The target is a DNA-binding protein from Alphaproteobacteria.

Target sequence: MPVHNPDDLLSRKDVAAALTAAGYPVSPHTLSTYATRGGGPIYRLFGKKPLYRWGDAMEWAQSRLSKPIRTTSELEAA

Starting binder sequence: SILERLERLFGSENADKLYDKNSDEMDTFWYYYDLVVNRGKELSEEEYKEVERLIEIFEEVLEEYEKSQ

In silico complex, binder last:
Amino acid sequence: MPVHNPDDLLSRKDVAAALTAAGYPVSPHTLSTYATRGGGPIYRLFGKKPLYRWGDAMEWAQSRLSKPIRTTSELEAA
Amino acid sequence: SILERLERLFGSENADKLYDKNSDEMDTFWYYYDLVVNRGKELSEEEYKEVERLIEIFEEVLEEYEKSQ
């Protein structure tokens, strides 16, 4: 089982697999879409290849979680 | 046109299949896509040929993938 240090750099394919294995389902295509539209994890370019710091990717994934809820409608109006 | 081919390639669940075997090619493609779409970059002739070759690769891989299903 791979364990990633927060400073490990992962390709877009590898970070998507690692996030999914950690319980945050995301595909590489989804990350590519975020990379063009905004709102995804921070990354750097090594040439033309995007590299994601594992800690940044994990923080991004955690930030996408809602508060705990029993019904989805609890998220609509505060 | 390239845009029409892209819409066919990525308007389905095909993009993740391409990442399965051709992640480096996909990374290169999205690098150029972002520069063209978000920065208005005009690709050089050589860069345009590279993007065209990448799209041809994606089309071939997807056809072969569907045959193996």

None of these binders has been made or tested, and every structure and binding effect here is a prediction.

Q: What does F29L, in the binder's third helix, do to the starting design?

A: It is computed to be favorable, and this candidate becomes the working design. Neither side chain keeps steady contact with the target, so the benefit is probably indirect. Nearby, binder W30 trades packing on target H29 for target R12.

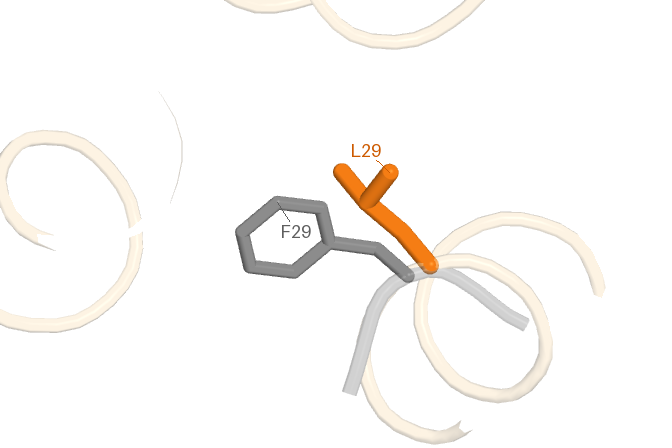
F29L is shown with no target residue near enough to draw; close-ups color old side chains gray, new ones orange and target residues blue. Throughout, dashed lines are the polar contacts of just the one model drawn; the text follows the consensus of the predictions, so the two can differ.

Q: What follows from adding L9I in the first helix, N22Y in a loop and F58L in the fourth helix?

A: Together they are predicted to stabilize the complex, and all join the working design. None of these positions contacts the target steadily before or after, so contacts do not explain the gain.

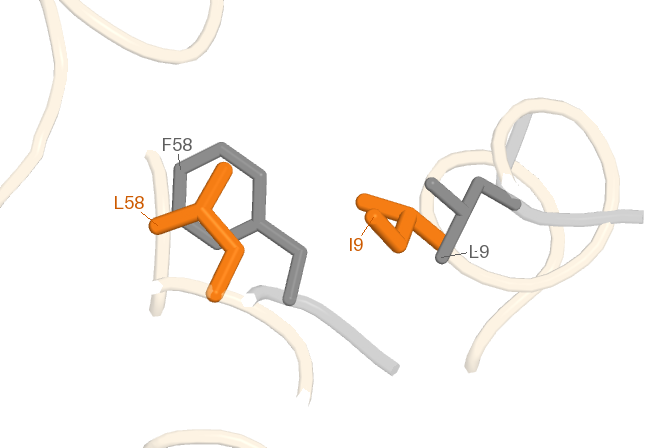
L9I and F58L have no target residue close enough to show.

Q: How does a candidate with F10L in the first helix and D20E in the second fare?

A: The pair is computed to be favorable and is carried forward. Both positions keep their hydrogen bonds, 10 to target H29 and 20 to target K13, using backbone atoms that survive a side-chain swap. Binder D34 gains a hydrogen bond to target T36, while binder Y19 stops packing on H29. Neither substitution can be credited alone.

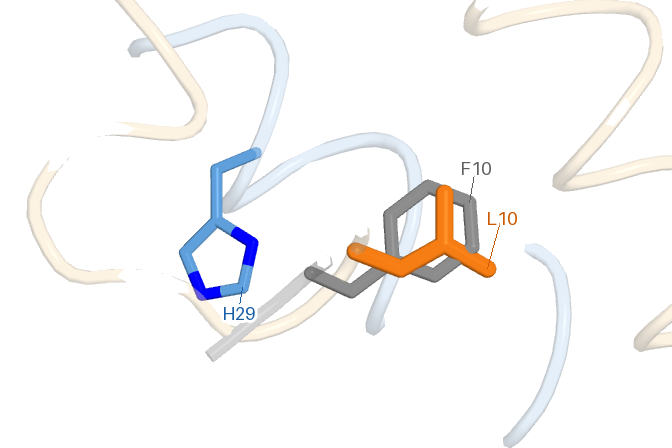
F10L is shown beside target H29.

Q: What happens with A15L and D16S, neighbors in the second helix?

A: They are predicted to destabilize the complex greatly and are dropped. L15 packs on target H29 as alanine did, but S16 loses the aspartate's hydrogen bonds to target S27 and the H29 backbone. Serine may be too short, though the bulkier leucine could also contribute.

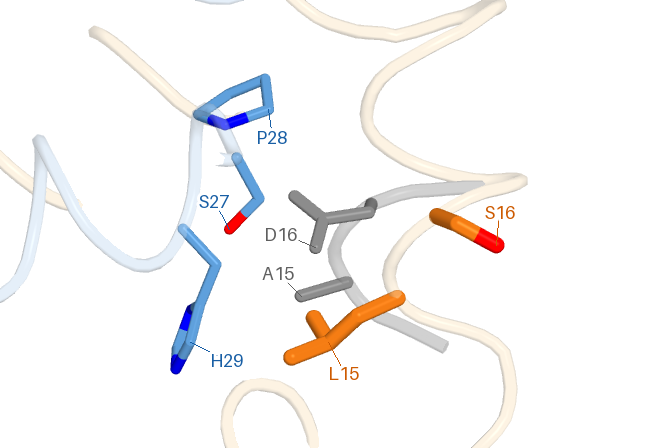
D16S and A15L appear with target S27, P28 and H29.

Q: What is the effect of N38Q, in the third helix?

A: It is computed to be about neutral, so N38 stays. Asparagine packs on target T36 and hydrogen-bonds to its backbone, while the longer glutamine bonds to the backbone of both A35 and T36. Either amide seems to serve.

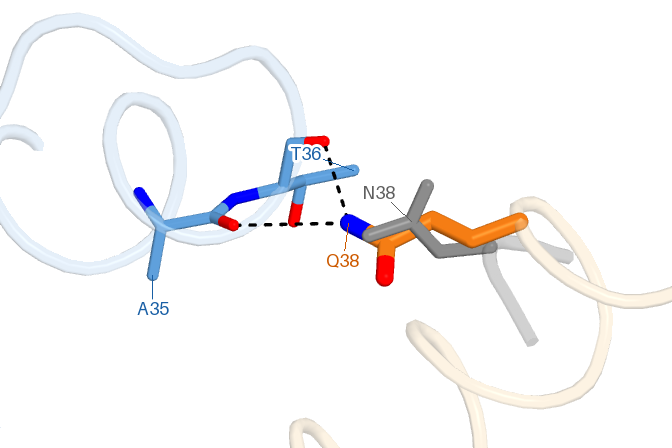
N38Q is shown with target A35 and T36.

Q: How do E20M, D27M and E50L, in the second, third and fourth helices, affect the working design?

A: This candidate is computed to be highly unfavorable and is discarded. No reliable binding arrangement emerges. D27 and E50 had formed salt bridges with target K49 and K48, which uncharged side chains cannot do. That is a plausible cause, although E20M, facing target K13, is not tested separately.

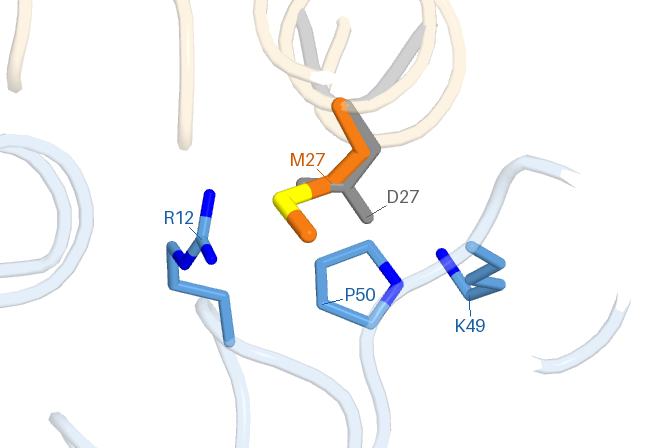
D27M is overlaid on the earlier design's pose, near target R12, K49 and P50.

Q: What does D27N do by itself?

A: It is predicted to destabilize the complex, so D27 remains. Asparagine still packs on target P50 but loses the salt bridge to target K49, and binder D24 loses its bridge to K49 too. Since the shape hardly changes, the negative charge probably matters.

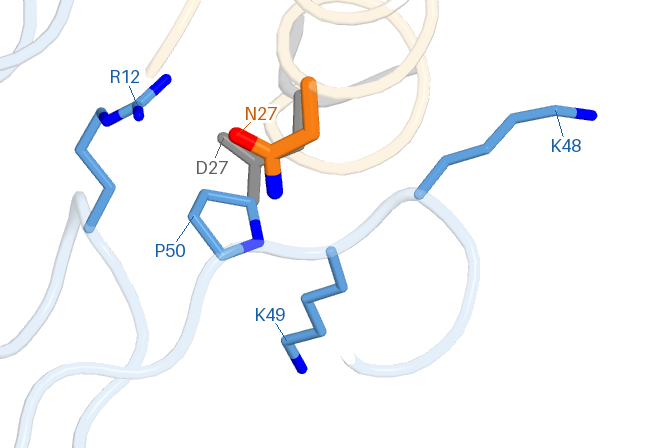
D27N sits among target R12, K48, K49 and P50.

Q: What comes of combining G11L, at the edge of the interface, with A15Y and D27E?

A: The combination is computed to be strongly unfavorable and is not kept. Position 11 still only grazes target H29, and Y15 packs on it. The longer E27 forms its salt bridge with target R12 instead of K49, while binder D16 and E20 lose their hydrogen bonds. Added bulk near H29, the redirected acid or both may shift the binder.

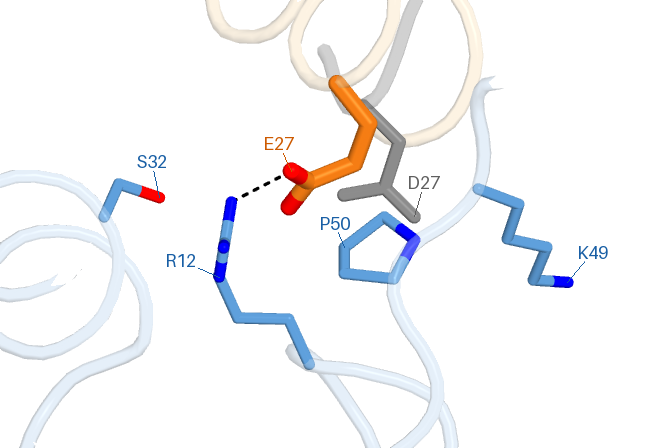
D27E is shown with target R12, S32, K49 and P50.

Q: How does the complex respond to Y19K and N38H?

A: A large destabilization is predicted, and the working design stands. The candidate finds no dependable pose. Y19 had packed on target P28, and lysine replaces that ring with a positive charge near target R12, where repulsion is possible. Histidine also removes the amide that bonded to target T36, so the cause is unresolved.

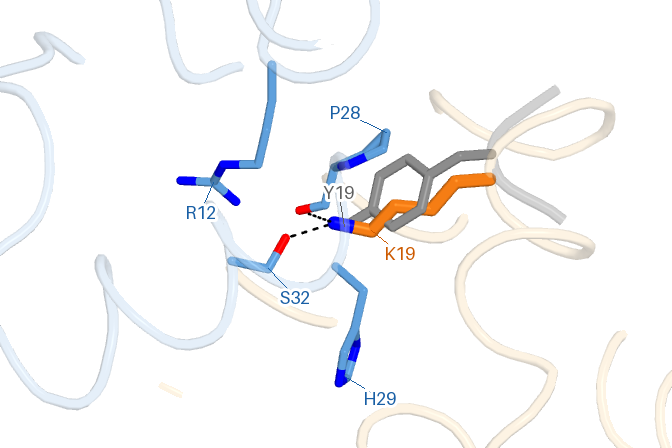
Y19K appears with target R12, P28, H29 and S32.

Q: What about V37M, in the third helix?

A: The computed effect is essentially neutral, and valine is retained. V37 only brushes target T36, and methionine makes no lasting contact. Binder D34 loses its hydrogen bond to T36, which suggests that this bond is dispensable.

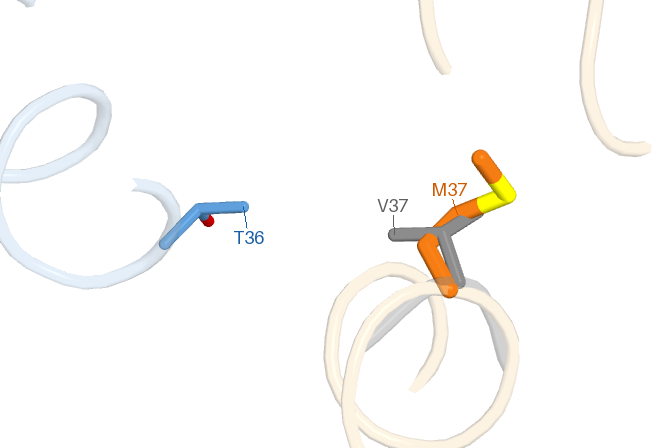
V37M is shown near target T36.

Q: What does Y31H, also in the third helix, change?

A: It is computed to be unfavorable and is left out. Tyrosine packs on target L45 and K48, whereas histidine touches only K48. Neighboring binder W30 also loses contact with target R12, A35 and the S32 backbone. The smaller, more polar ring probably covers this nonpolar patch less well.

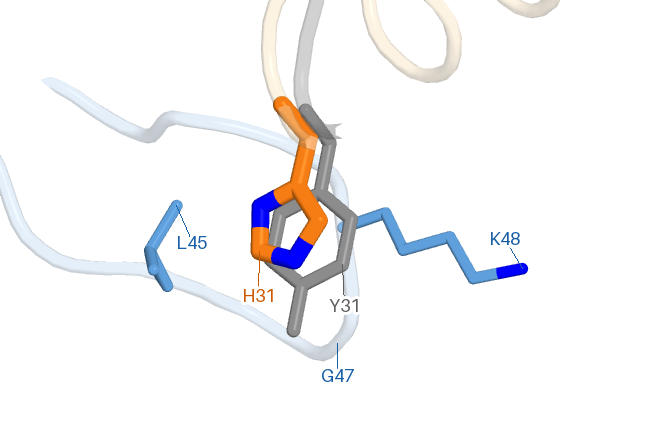
Y31H is drawn with target L45, G47 and K48.

Q: What results from D16M, Y31S and D34T together?

A: They are predicted to destabilize the complex severely, and none is adopted. M16 packs on target S27 and P28 but gives up the aspartate's hydrogen bonds. S31 keeps touching target K48 and bonds to its backbone, yet loses L45. T34 preserves the bond to target T36, making the other substitutions the likelier causes.

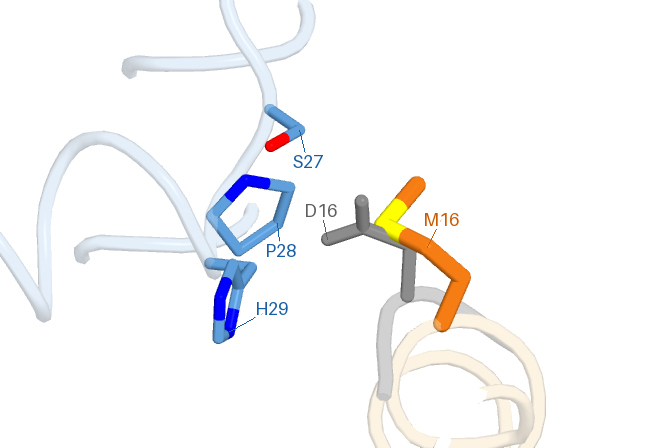
D16M is shown with target S27, P28 and H29.

Q: How does a candidate carrying E20P, D27N and Y32W compare?

A: It is computed to be very unfavorable and is set aside. P20, which lacks a backbone NH, loses the hydrogen bond to target K13. N27 again forfeits the bridge to target K49, and W32 packs on target K48 without tyrosine's hydrogen bond. The predicted loss exceeds that of D27N alone, so the other changes probably add to it.

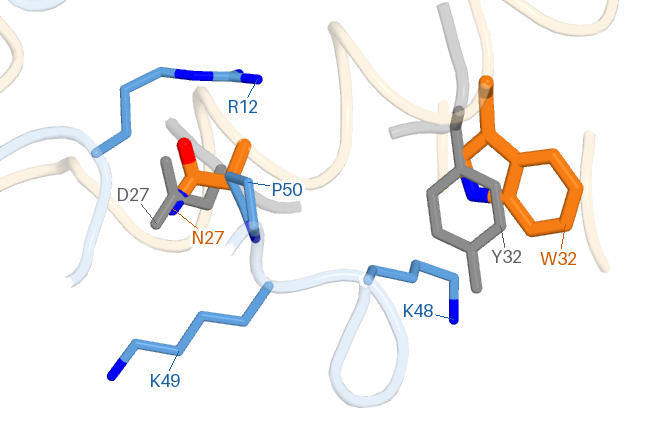
D27N and Y32W appear with target R12, K48, K49 and P50.

Q: What do A15V, Y19W and D27P do?

A: The prediction is a greatly destabilized complex, so the working design is unchanged. No trustworthy pose is found. Proline removes the acid facing target K49 and may distort the third helix, while valine and tryptophan could crowd target H29 and P28. These effects cannot be separated.

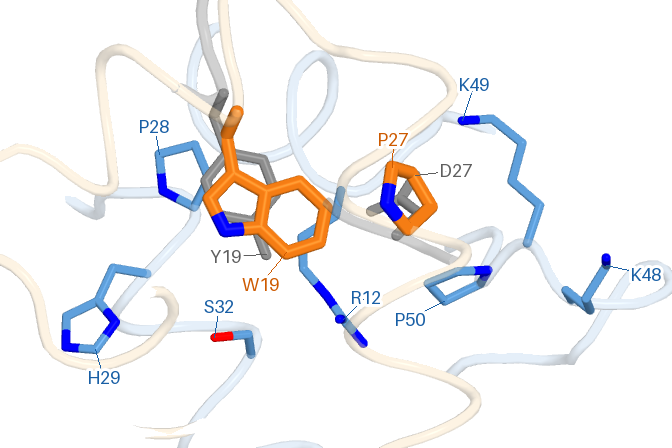
Y19W and D27P are overlaid on the earlier design's pose, with target residues including P28, H29, K49 and P50.

Q: What is the effect of D16P alone?

A: This substitution is predicted to destabilize the complex and is not retained. Proline packs on target H29 but loses the hydrogen bonds to target S27 and the H29 backbone. Binder L10 and A15 also lose contact with H29. Packing appears to be a poor replacement for the aspartate's bonds.

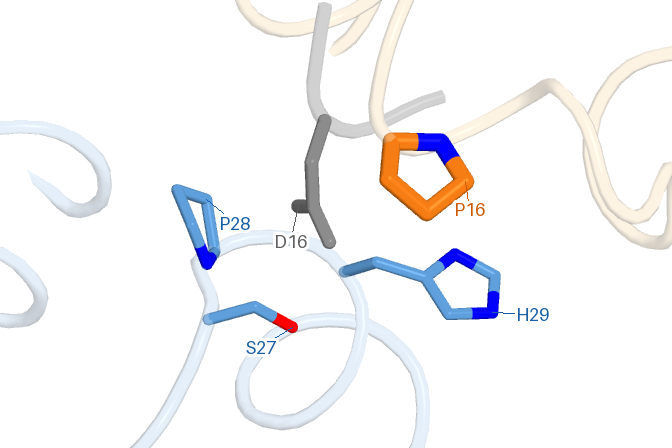
D16P is shown against target S27, P28 and H29.

Q: What happens when D16E is combined with Y32K and N38H?

A: The set is computed to be markedly unfavorable and is dropped. Its placement on the target is too uncertain to assign contacts. Glutamate keeps the charge but may overreach target S27, lysine may repel target K48, and histidine replaces the amide at target T36. Any of these could contribute.

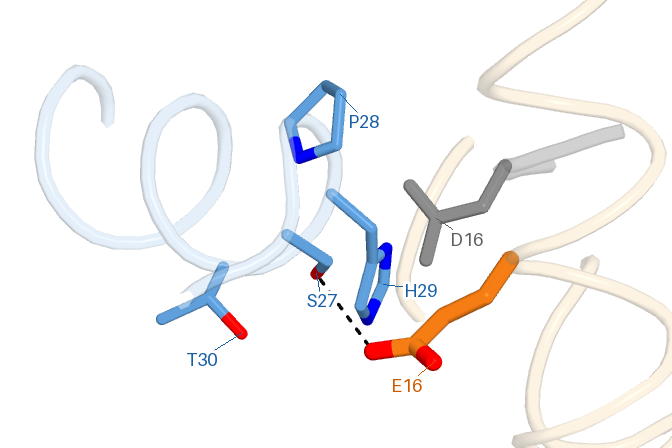
D16E appears with target S27, P28, H29 and T30.

The best design overall is the working design carrying L9I, F10L, D20E, N22Y, F29L and F58L. It is computed to be far more favorable than the start, and its interface is predicted with confidence.

Final binder sequence: SILERLERILGSENADKLYEKYSDEMDTLWYYYDLVVNRGKELSEEEYKEVERLIEILEEVLEEYEKSQ

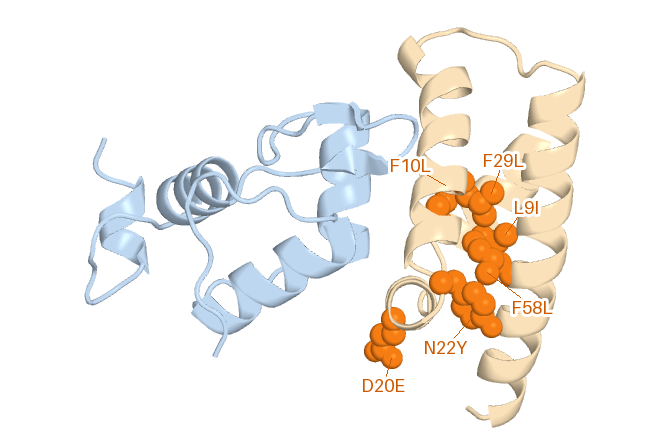
The final complex shows the target in pale blue, the binder in pale orange and side chains changed from the start as orange spheres.

For this target, the predictions favor an acidic and aromatic face built on the binder's second and third helices. Single substitutions support aspartate at 16 for hydrogen bonds to target S27 and H29, aspartate at 27 for target K49, and tyrosine at 31 over target L45 and K48. Position 38 accepts either amide against the target's T36 backbone.

Binder W30, never substituted, packs broadly on target R12, S32, A35, Y43, L45 and P50. Other modelled contacts suggest keeping a small A15 against target H29, Y19 on target P28, Y32 on target K48, and the acids D24 and E50 opposite the target's lysines, though none is tested alone.

The predictions argue against neutralizing D27 or shrinking Y31 and, less directly, against adding lysines near the target's basic residues or prolines within the contacting helices. The computed gains come with the main contacts intact, from substitutions whose side chains have little or no steady contact with the target.